Variants of a minibinder against a YtxH domain-containing protein

We start with a 75-residue helical minibinder that lays its second and third helices, and the loop between them, against a YtxH domain-containing protein from a Gemmatimonadales bacterium. All structures and binding outcomes here are computed, and none has been measured.

Target sequence: MRSRGITFVGGVAFGAVAGWLLAQKRLVSHRRDLFSARPLRRLAALGFLAGQDGVETVRLLRDYLAWERQPVLRRRAETIVRRMEATLR

Starting design: EKLEEAKELLEKFLYKMKKKNPGSENFSEENIKDVLNIVEQGYFDEVPDLFELLEIKEEKEEMEKILKVVEEIKQ

A model of the two together, with the target as the first chain:
């Protein structure tokens, strides 16, 4: 019977794939946390997004602002959006 | 180094607040872990907001000490 071992050859490929997977996991985790029921998780997601660039991040934050009711979190998100829009000119 | 100092000060502060406010859900183990993760991830601009979210109304001198350390990390 042929073994389906997880011992794939390619240490360099392993390092590159592992790095890519960790980056994808972090990106997905923060996008999920942006709409979390836990306010501190939402704040952490805003901190992550503040370090991102791009029109897509601004659109995500605007969708978030349509949903978010917590005044502290709204204020932070608005500050991030303002900064990003100033940069995008 | 400064990061570990900020985490230690923040952890001690939050457990102190947990003791002083035993009925508060704001200082649950889960919230303390989330706060420490914010600092570990380098989200320093969000630290004053987390204090506001936790509705901390006392020990302002200790909060300012933590904010000073965080500001030193930023530069």
């Amino acid at each position: 019977m042929r073994s389906r071992g997880i011992t794939f050859v390619g240490g360099v490929a392993f390092g590159a794939v592992a790095g890519w997977l960790l980056a994808q996991k972090r990106l997905v985790s923060h996008r999920r946390d942006l709409f979390s029921a836990r306010p501190l998780r939402r704040l952490a997601a805003l901190g992550f997004l503040a370090g991102q660039d791009g029109v897509e991040t601004v659109r995500l934050l605007r969708d978030y602002l349509a949903w978010e009711r917590q005044p502290v979190l709204r204020r932070r998100a608005e500050t991030i959006v303002r900064r990003m829009e100033a940069t995008l000119r | 180094e400064k990061l570990e100092e900020a985490k230690e000060l923040l952890e001690k502060f939050l457990y102190k607040m947990k003791k002083k406010n035993p009925g508060s859900e704001n200082f649950s183990e889960e919230n303390i872990k989330d706060v420490l993760n914010i600092v570990e991830q380098g989200y320093f601009d969000e630290v004053p907001d987390l204090f506001e979210l936790l509705e901390i109304k006392e020990e302002k001198e200790e909060m300012e000490k933590i904010l000073k350390v965080v500001e030193e990390i930023k530069q």

The target offers a hydrophobic patch bordered by arginines. From binder helix 2, Asn31, Val35 and Ile38 cover the target's Leu40, Leu43 and Ala44, while Glu30 and Asp34 pair with its Arg38, and Asp34 also with Arg41. The binder's loop residue Tyr43 hydrogen-bonds to target Arg26 and His30. From helix 3, Leu53 sits against the target's Leu43 and Val72, while Glu46, Asp49 and Glu52 face its Arg75 and Arg76. Each mutant is built on the running best, initially this design, and compared with it.

1. Tyr43Val with Glu52Ala, against the running best: predicted to be far weaker. Besides making its hydrogen bonds, binder Tyr43 covers target Ala44, Gly47 and Phe48, and binder Glu52 forms a salt bridge with target Arg75. Valine and alanine can supply none of those polar interactions. The mutant has no reliable modelled placement, so we cannot divide the loss between the mutations, and neither is kept.

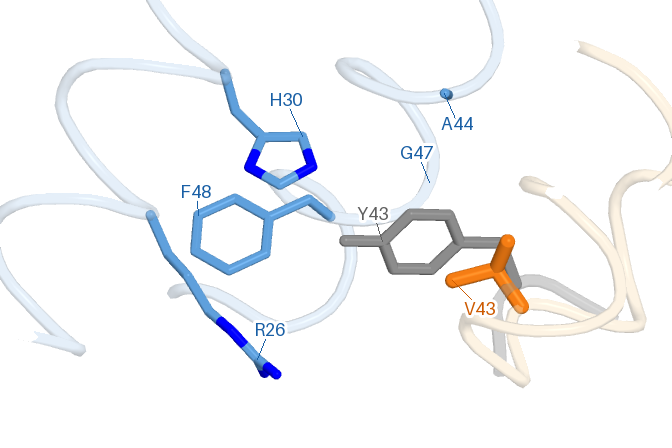
Tyr43Val beside target Arg26, His30, Ala44, Gly47 and Phe48, with the old side chain gray, the new one orange and the target's residues blue. Each close-up shows one of several predicted models, with close polar atoms joined by dashes; the text goes by what most predictions agree on, which may be fewer bonds.

2. The Val35Ala and Glu46Val mutant is predicted to bind more tightly than the running best, and replaces it. In helix 2, alanine at 35 only grazes target Leu40. In helix 3, valine at 46 gives up a salt bridge to target Arg76 but rests against that residue and Leu43. Binder Asp49 now pairs with Arg76, and Asp45 gains a backbone hydrogen bond to it. The benefit may come from a more hydrophobic side chain beside Leu43 while neighbours satisfy the arginine, though neither mutation is tested alone.

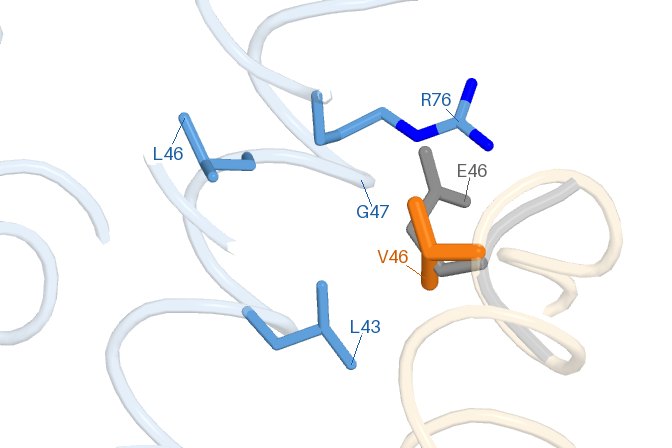
Glu46Val with target Leu43, Leu46, Gly47 and Arg76.

3. For Ile38Lys with Tyr43Met, we compute far weaker binding. Binder Ile38 lies on target Leu43 and Ala44, a nonpolar surface likely to suit a charged lysine poorly. Methionine at 43 lacks tyrosine's ring and hydroxyl. Either change could matter, but no trustworthy complex emerges to tell us, and the running best stands.

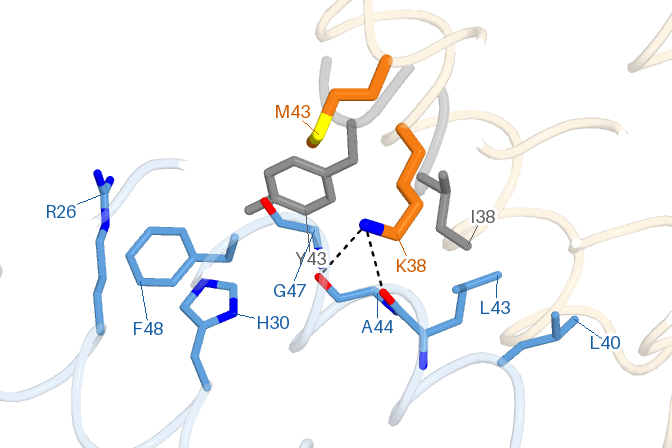
Tyr43Met and Ile38Lys among target Arg26, His30, Leu43, Ala44 and Phe48.

4. Glu11Ala with Leu53Val, against the running best: equivalent in the prediction, and not carried forward. Position 11, in helix 1, has no lasting contact with the target. The shorter valine at 53 loses target Leu43, Gln70 and Leu73, keeps Leu40 and Val72, and picks up Pro39. Binder Leu54 also comes against Leu40, which may compensate.

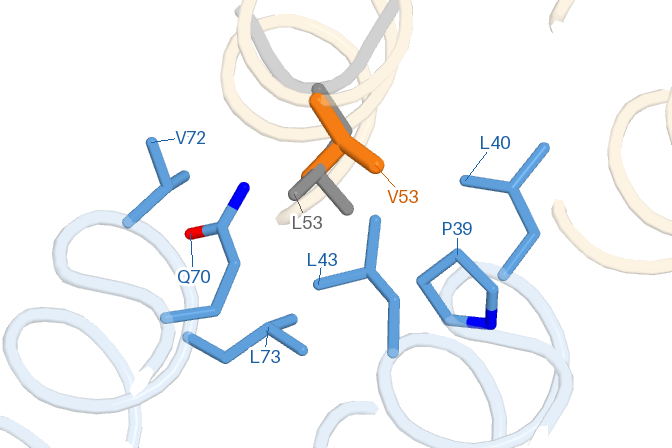
Leu53Val with target Pro39, Leu40, Leu43, Gln70, Val72 and Leu73.

5. The Asp34Glu mutant is expected to bind about as tightly as the running best, so aspartate stays. The longer acid in helix 2 keeps the salt bridge to target Arg41 but loses the one to Arg38, which pairs with binder Glu30 instead. Both arginines still have a partner, plausibly explaining the even result.

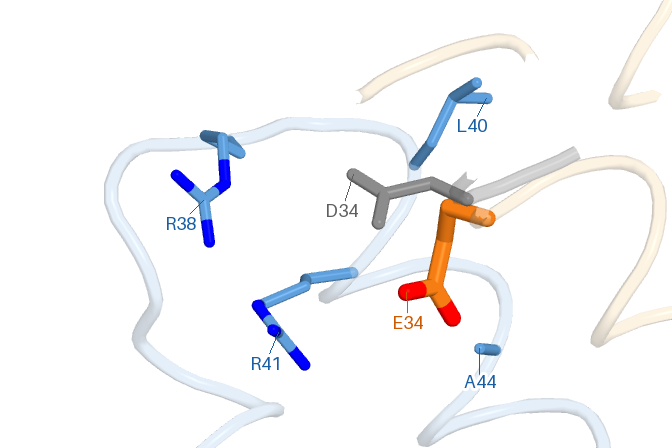
Asp34Glu with target Arg38, Leu40, Arg41 and Ala44.

6. For Phe13Leu with Leu53Tyr, we compute tighter binding, and both mutations go forward. Tyrosine at 53 trades target Leu43 and Leu73 for Pro39, retaining Leu40, Gln70 and Val72. An aromatic ring with a polar tip may suit this mixed surface, and binder Glu30 also gains a salt bridge to target Arg38. Position 13, in helix 1, stays off the interface, but we cannot exclude an indirect contribution.

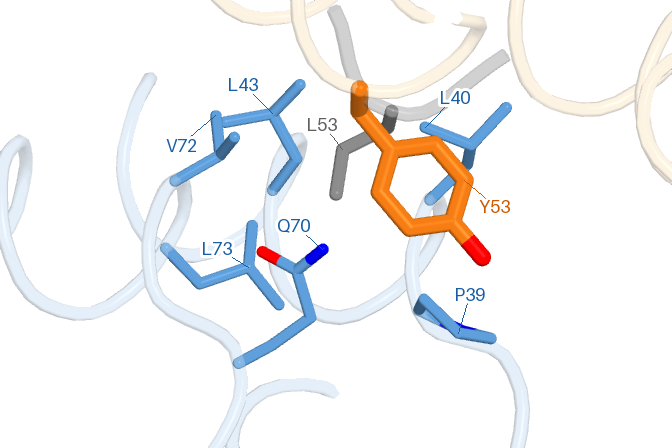
Leu53Tyr with target Pro39, Leu40, Leu43, Gln70, Val72 and Leu73.

7. Tyr53Ile against the running best: predicted to be equivalent, so tyrosine remains. Isoleucine lets go of target Gln70 but reaches Leu43 and Leu73, while holding Pro39, Leu40 and Val72. Apparently a branched hydrophobic side chain can serve here as well as a ring.

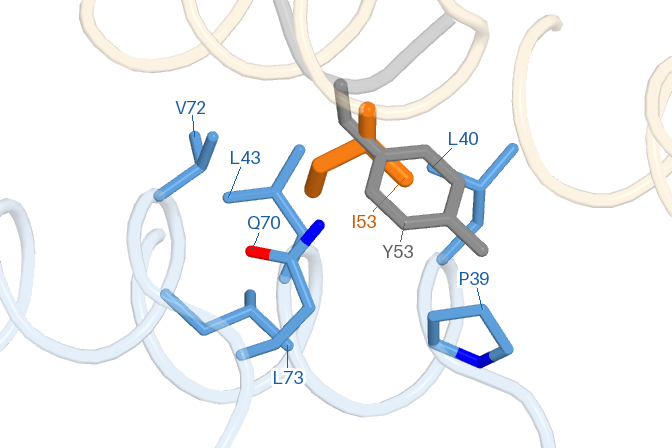
Tyr53Ile with target Pro39, Leu40, Leu43, Gln70, Val72 and Leu73.

8. The Asp34Glu and Leu50Trp mutant is predicted to bind far less tightly than the running best, and is dropped. Binder Asp34 and Leu50 meet target Leu40 from helices 2 and 3, with Asp34 also pairing with Arg38. The mutant cannot be placed with confidence. Since Asp34Glu alone makes little difference on the previous running best, suspicion falls on tryptophan, which may be too bulky for leucine's space.

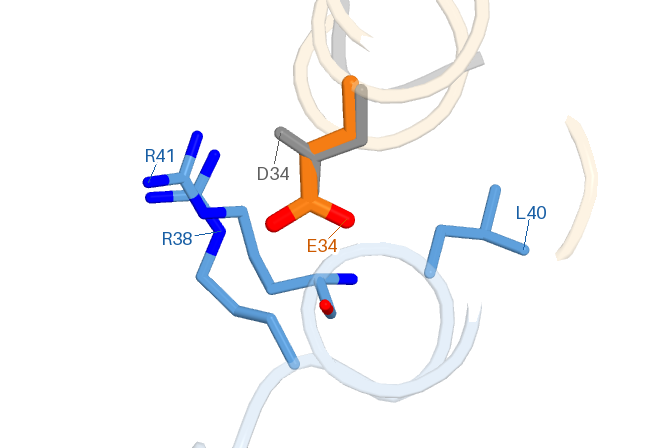
Asp34Glu with target Arg38, Leu40 and Arg41, the mutant being overlaid on the earlier design's pose.

9. For Glu1Ser, we compute tighter binding, and this becomes the running best. The residue sits at the binder's amino terminus, where neither glutamate nor serine makes a steady contact with the target. The mutation removes a negative charge, but the contacts do not explain the gain.

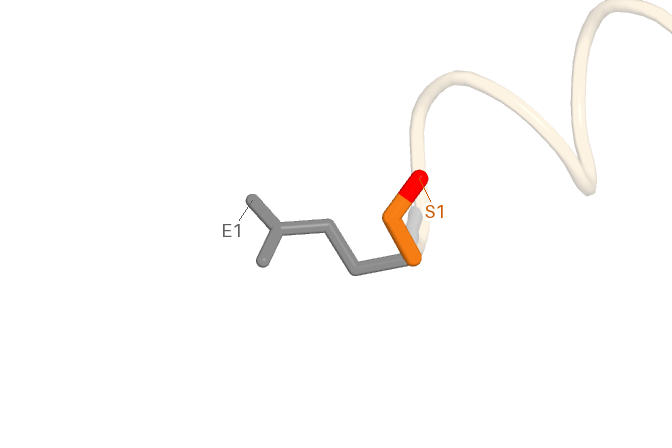
Glu1Ser, with no target residue near enough to be drawn.

10. Ile38Phe with Tyr53Val, against the running best: predicted to be far weaker, and not kept. Phenylalanine at 38 still touches target Leu43 and Ala44, while valine at 53 loses Pro39 and Gln70. Valine is tolerated at 53 in mutant 4, so a poor fit of the larger ring at 38 is plausible, although the reduced packing at 53 may matter in this setting.

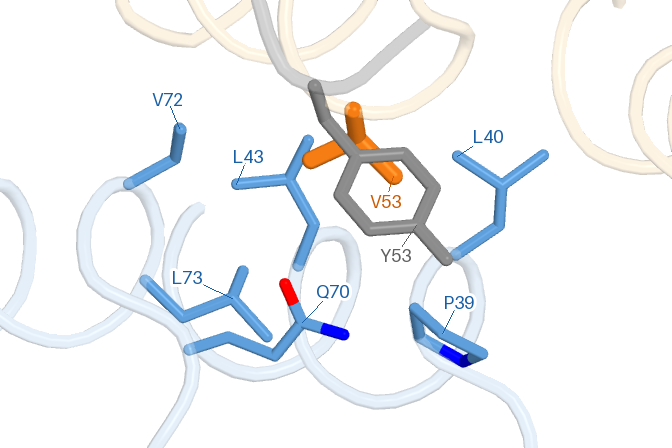
Tyr53Val with target Pro39, Leu40, Leu43, Gln70, Val72 and Leu73.

11. The Glu30Ser and Ile38Gln mutant is expected to bind less tightly than the running best, which stands. Serine at 30 loses the salt bridge to target Arg38 and hardly reaches it. Glutamine at 38 hydrogen-bonds to the backbone of target Leu40 and Ala44, but leaves Leu43, as does binder Asp49. The new hydrogen bonds apparently do not repay what the pair gives up.

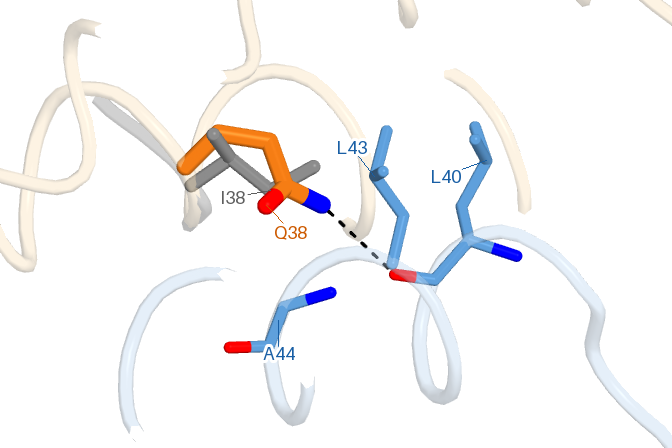
Ile38Gln with target Leu40, Leu43 and Ala44.

12. For Asp34Asn with Asp49Thr, we compute essentially unaltered binding, and both aspartates stay. The neutral replacements lose the salt bridges from these positions to target Arg38, Arg41 and Arg76. Yet asparagine still lies on target Leu40, and threonine on Leu43 and Arg76, suggesting that packing matters more than charge at these positions.

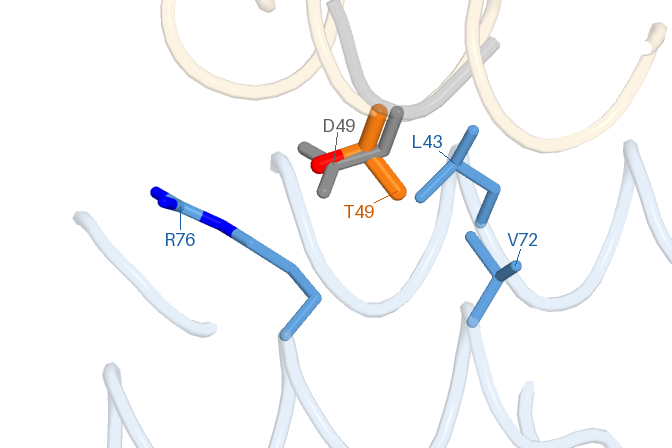
Asp49Thr with target Leu43, Val72 and Arg76.

13. Glu30Asp with Glu52Gln, against the running best: equivalent as modelled, and not adopted. The shorter acid at 30 preserves the salt bridge to target Arg38. Glutamine at 52 stays against target Val72 but loses the bridge to Arg75, so that charge pair also looks dispensable.

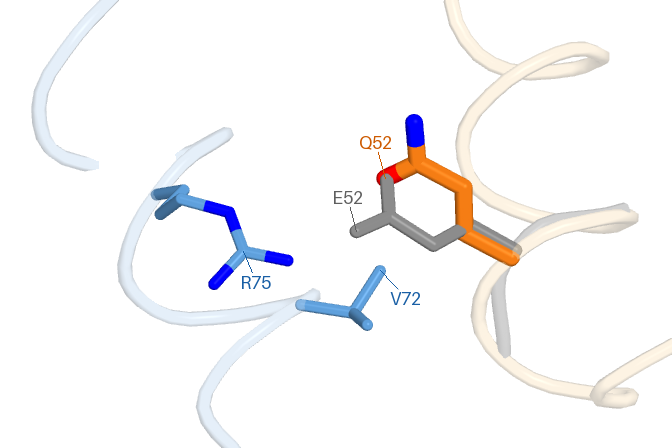
Glu52Gln with target Val72 and Arg75.

14. The Glu30Trp and Tyr43Ala mutant is predicted to bind about as tightly as the running best, which we retain. Tryptophan at 30 lies against target Arg38 without a salt bridge. Alanine at 43 touches only target Gly47, giving up the hydrogen bonds to Arg26 and His30 and the remaining packing. Either tryptophan against arginine compensates, or Tyr43 contributes less than its contacts suggest. We therefore cannot blame mutants 1 and 3 simply on the missing tyrosine.

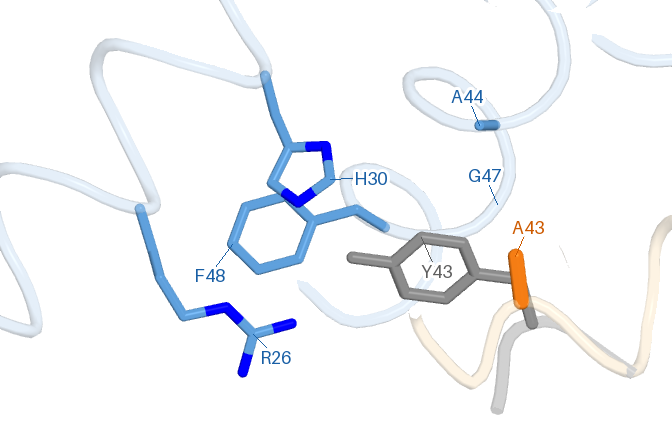
Tyr43Ala with target Arg26, His30, Ala44, Gly47 and Phe48.

15. For Glu52Trp with Leu54Gly, we compute weaker binding, and neither is kept. Tryptophan at 52 holds target Val72 but loses the Arg75 salt bridge, a loss tolerated with glutamine. Binder Leu54 only brushes target Leu40, and glycine makes no lasting contact. Glycine may destabilize helix 3, or tryptophan may fit awkwardly; this pair cannot separate the two.

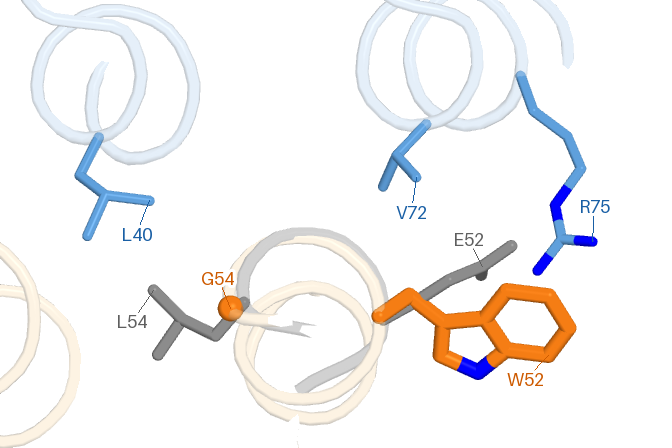
Glu52Trp and Leu54Gly with target Leu40, Val72 and Arg75.

16. Glu30Ser against the running best: predicted to be equivalent, so glutamate stays. Serine scarcely meets target Arg38, and losing the salt bridge has no evident cost. That points to Ile38Gln as the damaging mutation in mutant 11, probably because a polar amide replaces hydrophobic packing on target Leu43.

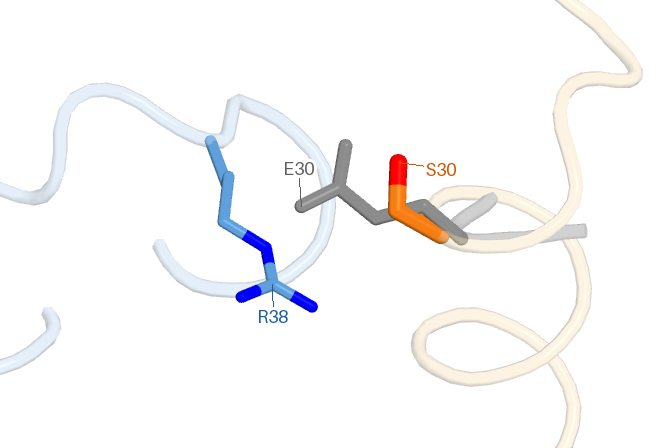
Glu30Ser with target Arg38.

17. The Ala35Asn and Ile38Gln mutant is predicted to bind far less tightly than the running best, and is set aside. Glutamine at 38 again leaves target Leu43, this time without backbone hydrogen bonds in return. Binder Asp34 also slips off target Leu40, and Tyr43 loses its hydrogen bond to Arg26. The larger drop than in mutant 11 suggests that asparagine at 35 adds a cost, although, like alanine, it only skims Leu40.

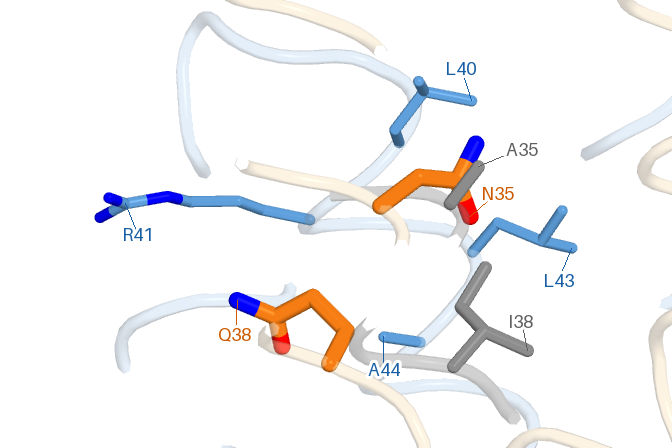
Ile38Gln and Ala35Asn with target Leu40, Arg41, Leu43 and Ala44.

The best design overall is mutant 9, carrying Glu1Ser, Phe13Leu, Val35Ala, Glu46Val and Leu53Tyr. It is predicted to bind far more tightly than the starting design, with a confidently modelled interface.

Final design: SKLEEAKELLEKLLYKMKKKNPGSENFSEENIKDALNIVEQGYFDVVPDLFEYLEIKEEKEEMEKILKVVEEIKQ

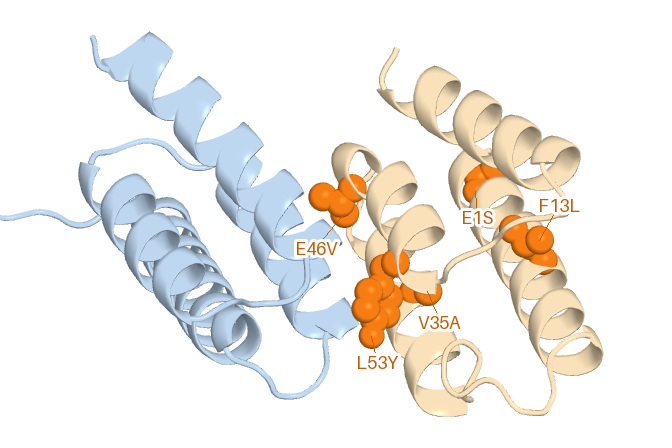
The whole final complex, with the target pale blue, the binder pale orange and the side chains that differ from the start as orange spheres.

So what does this target want? The predictions favor well-fitted hydrophobic side chains over its Leu40, Leu43, Ala44 and Val72. Isoleucine at binder position 38 has the clearest support, since every mutant replacing it fares worse. Around it, they favor leucine at 50, tyrosine or isoleucine at 53, and valine at 46 together with a small alanine at 35. Tyr43 makes broad contact from the loop, although alanine is tolerated there alongside Trp30. Away from the interface, serine at 1 is favored for reasons the contacts do not reveal.

Acids at binder positions 30, 34, 49 and 52 complement the target's arginines, but each can give way to a neutral residue with little predicted change. The predictions argue against charged, polar or aromatic replacements at 38 and, on the evidence of paired mutations, against tryptophan at 50, asparagine at 35 and glycine at 54. They favor securing the hydrophobic centre first, and leave more freedom at the charged rim.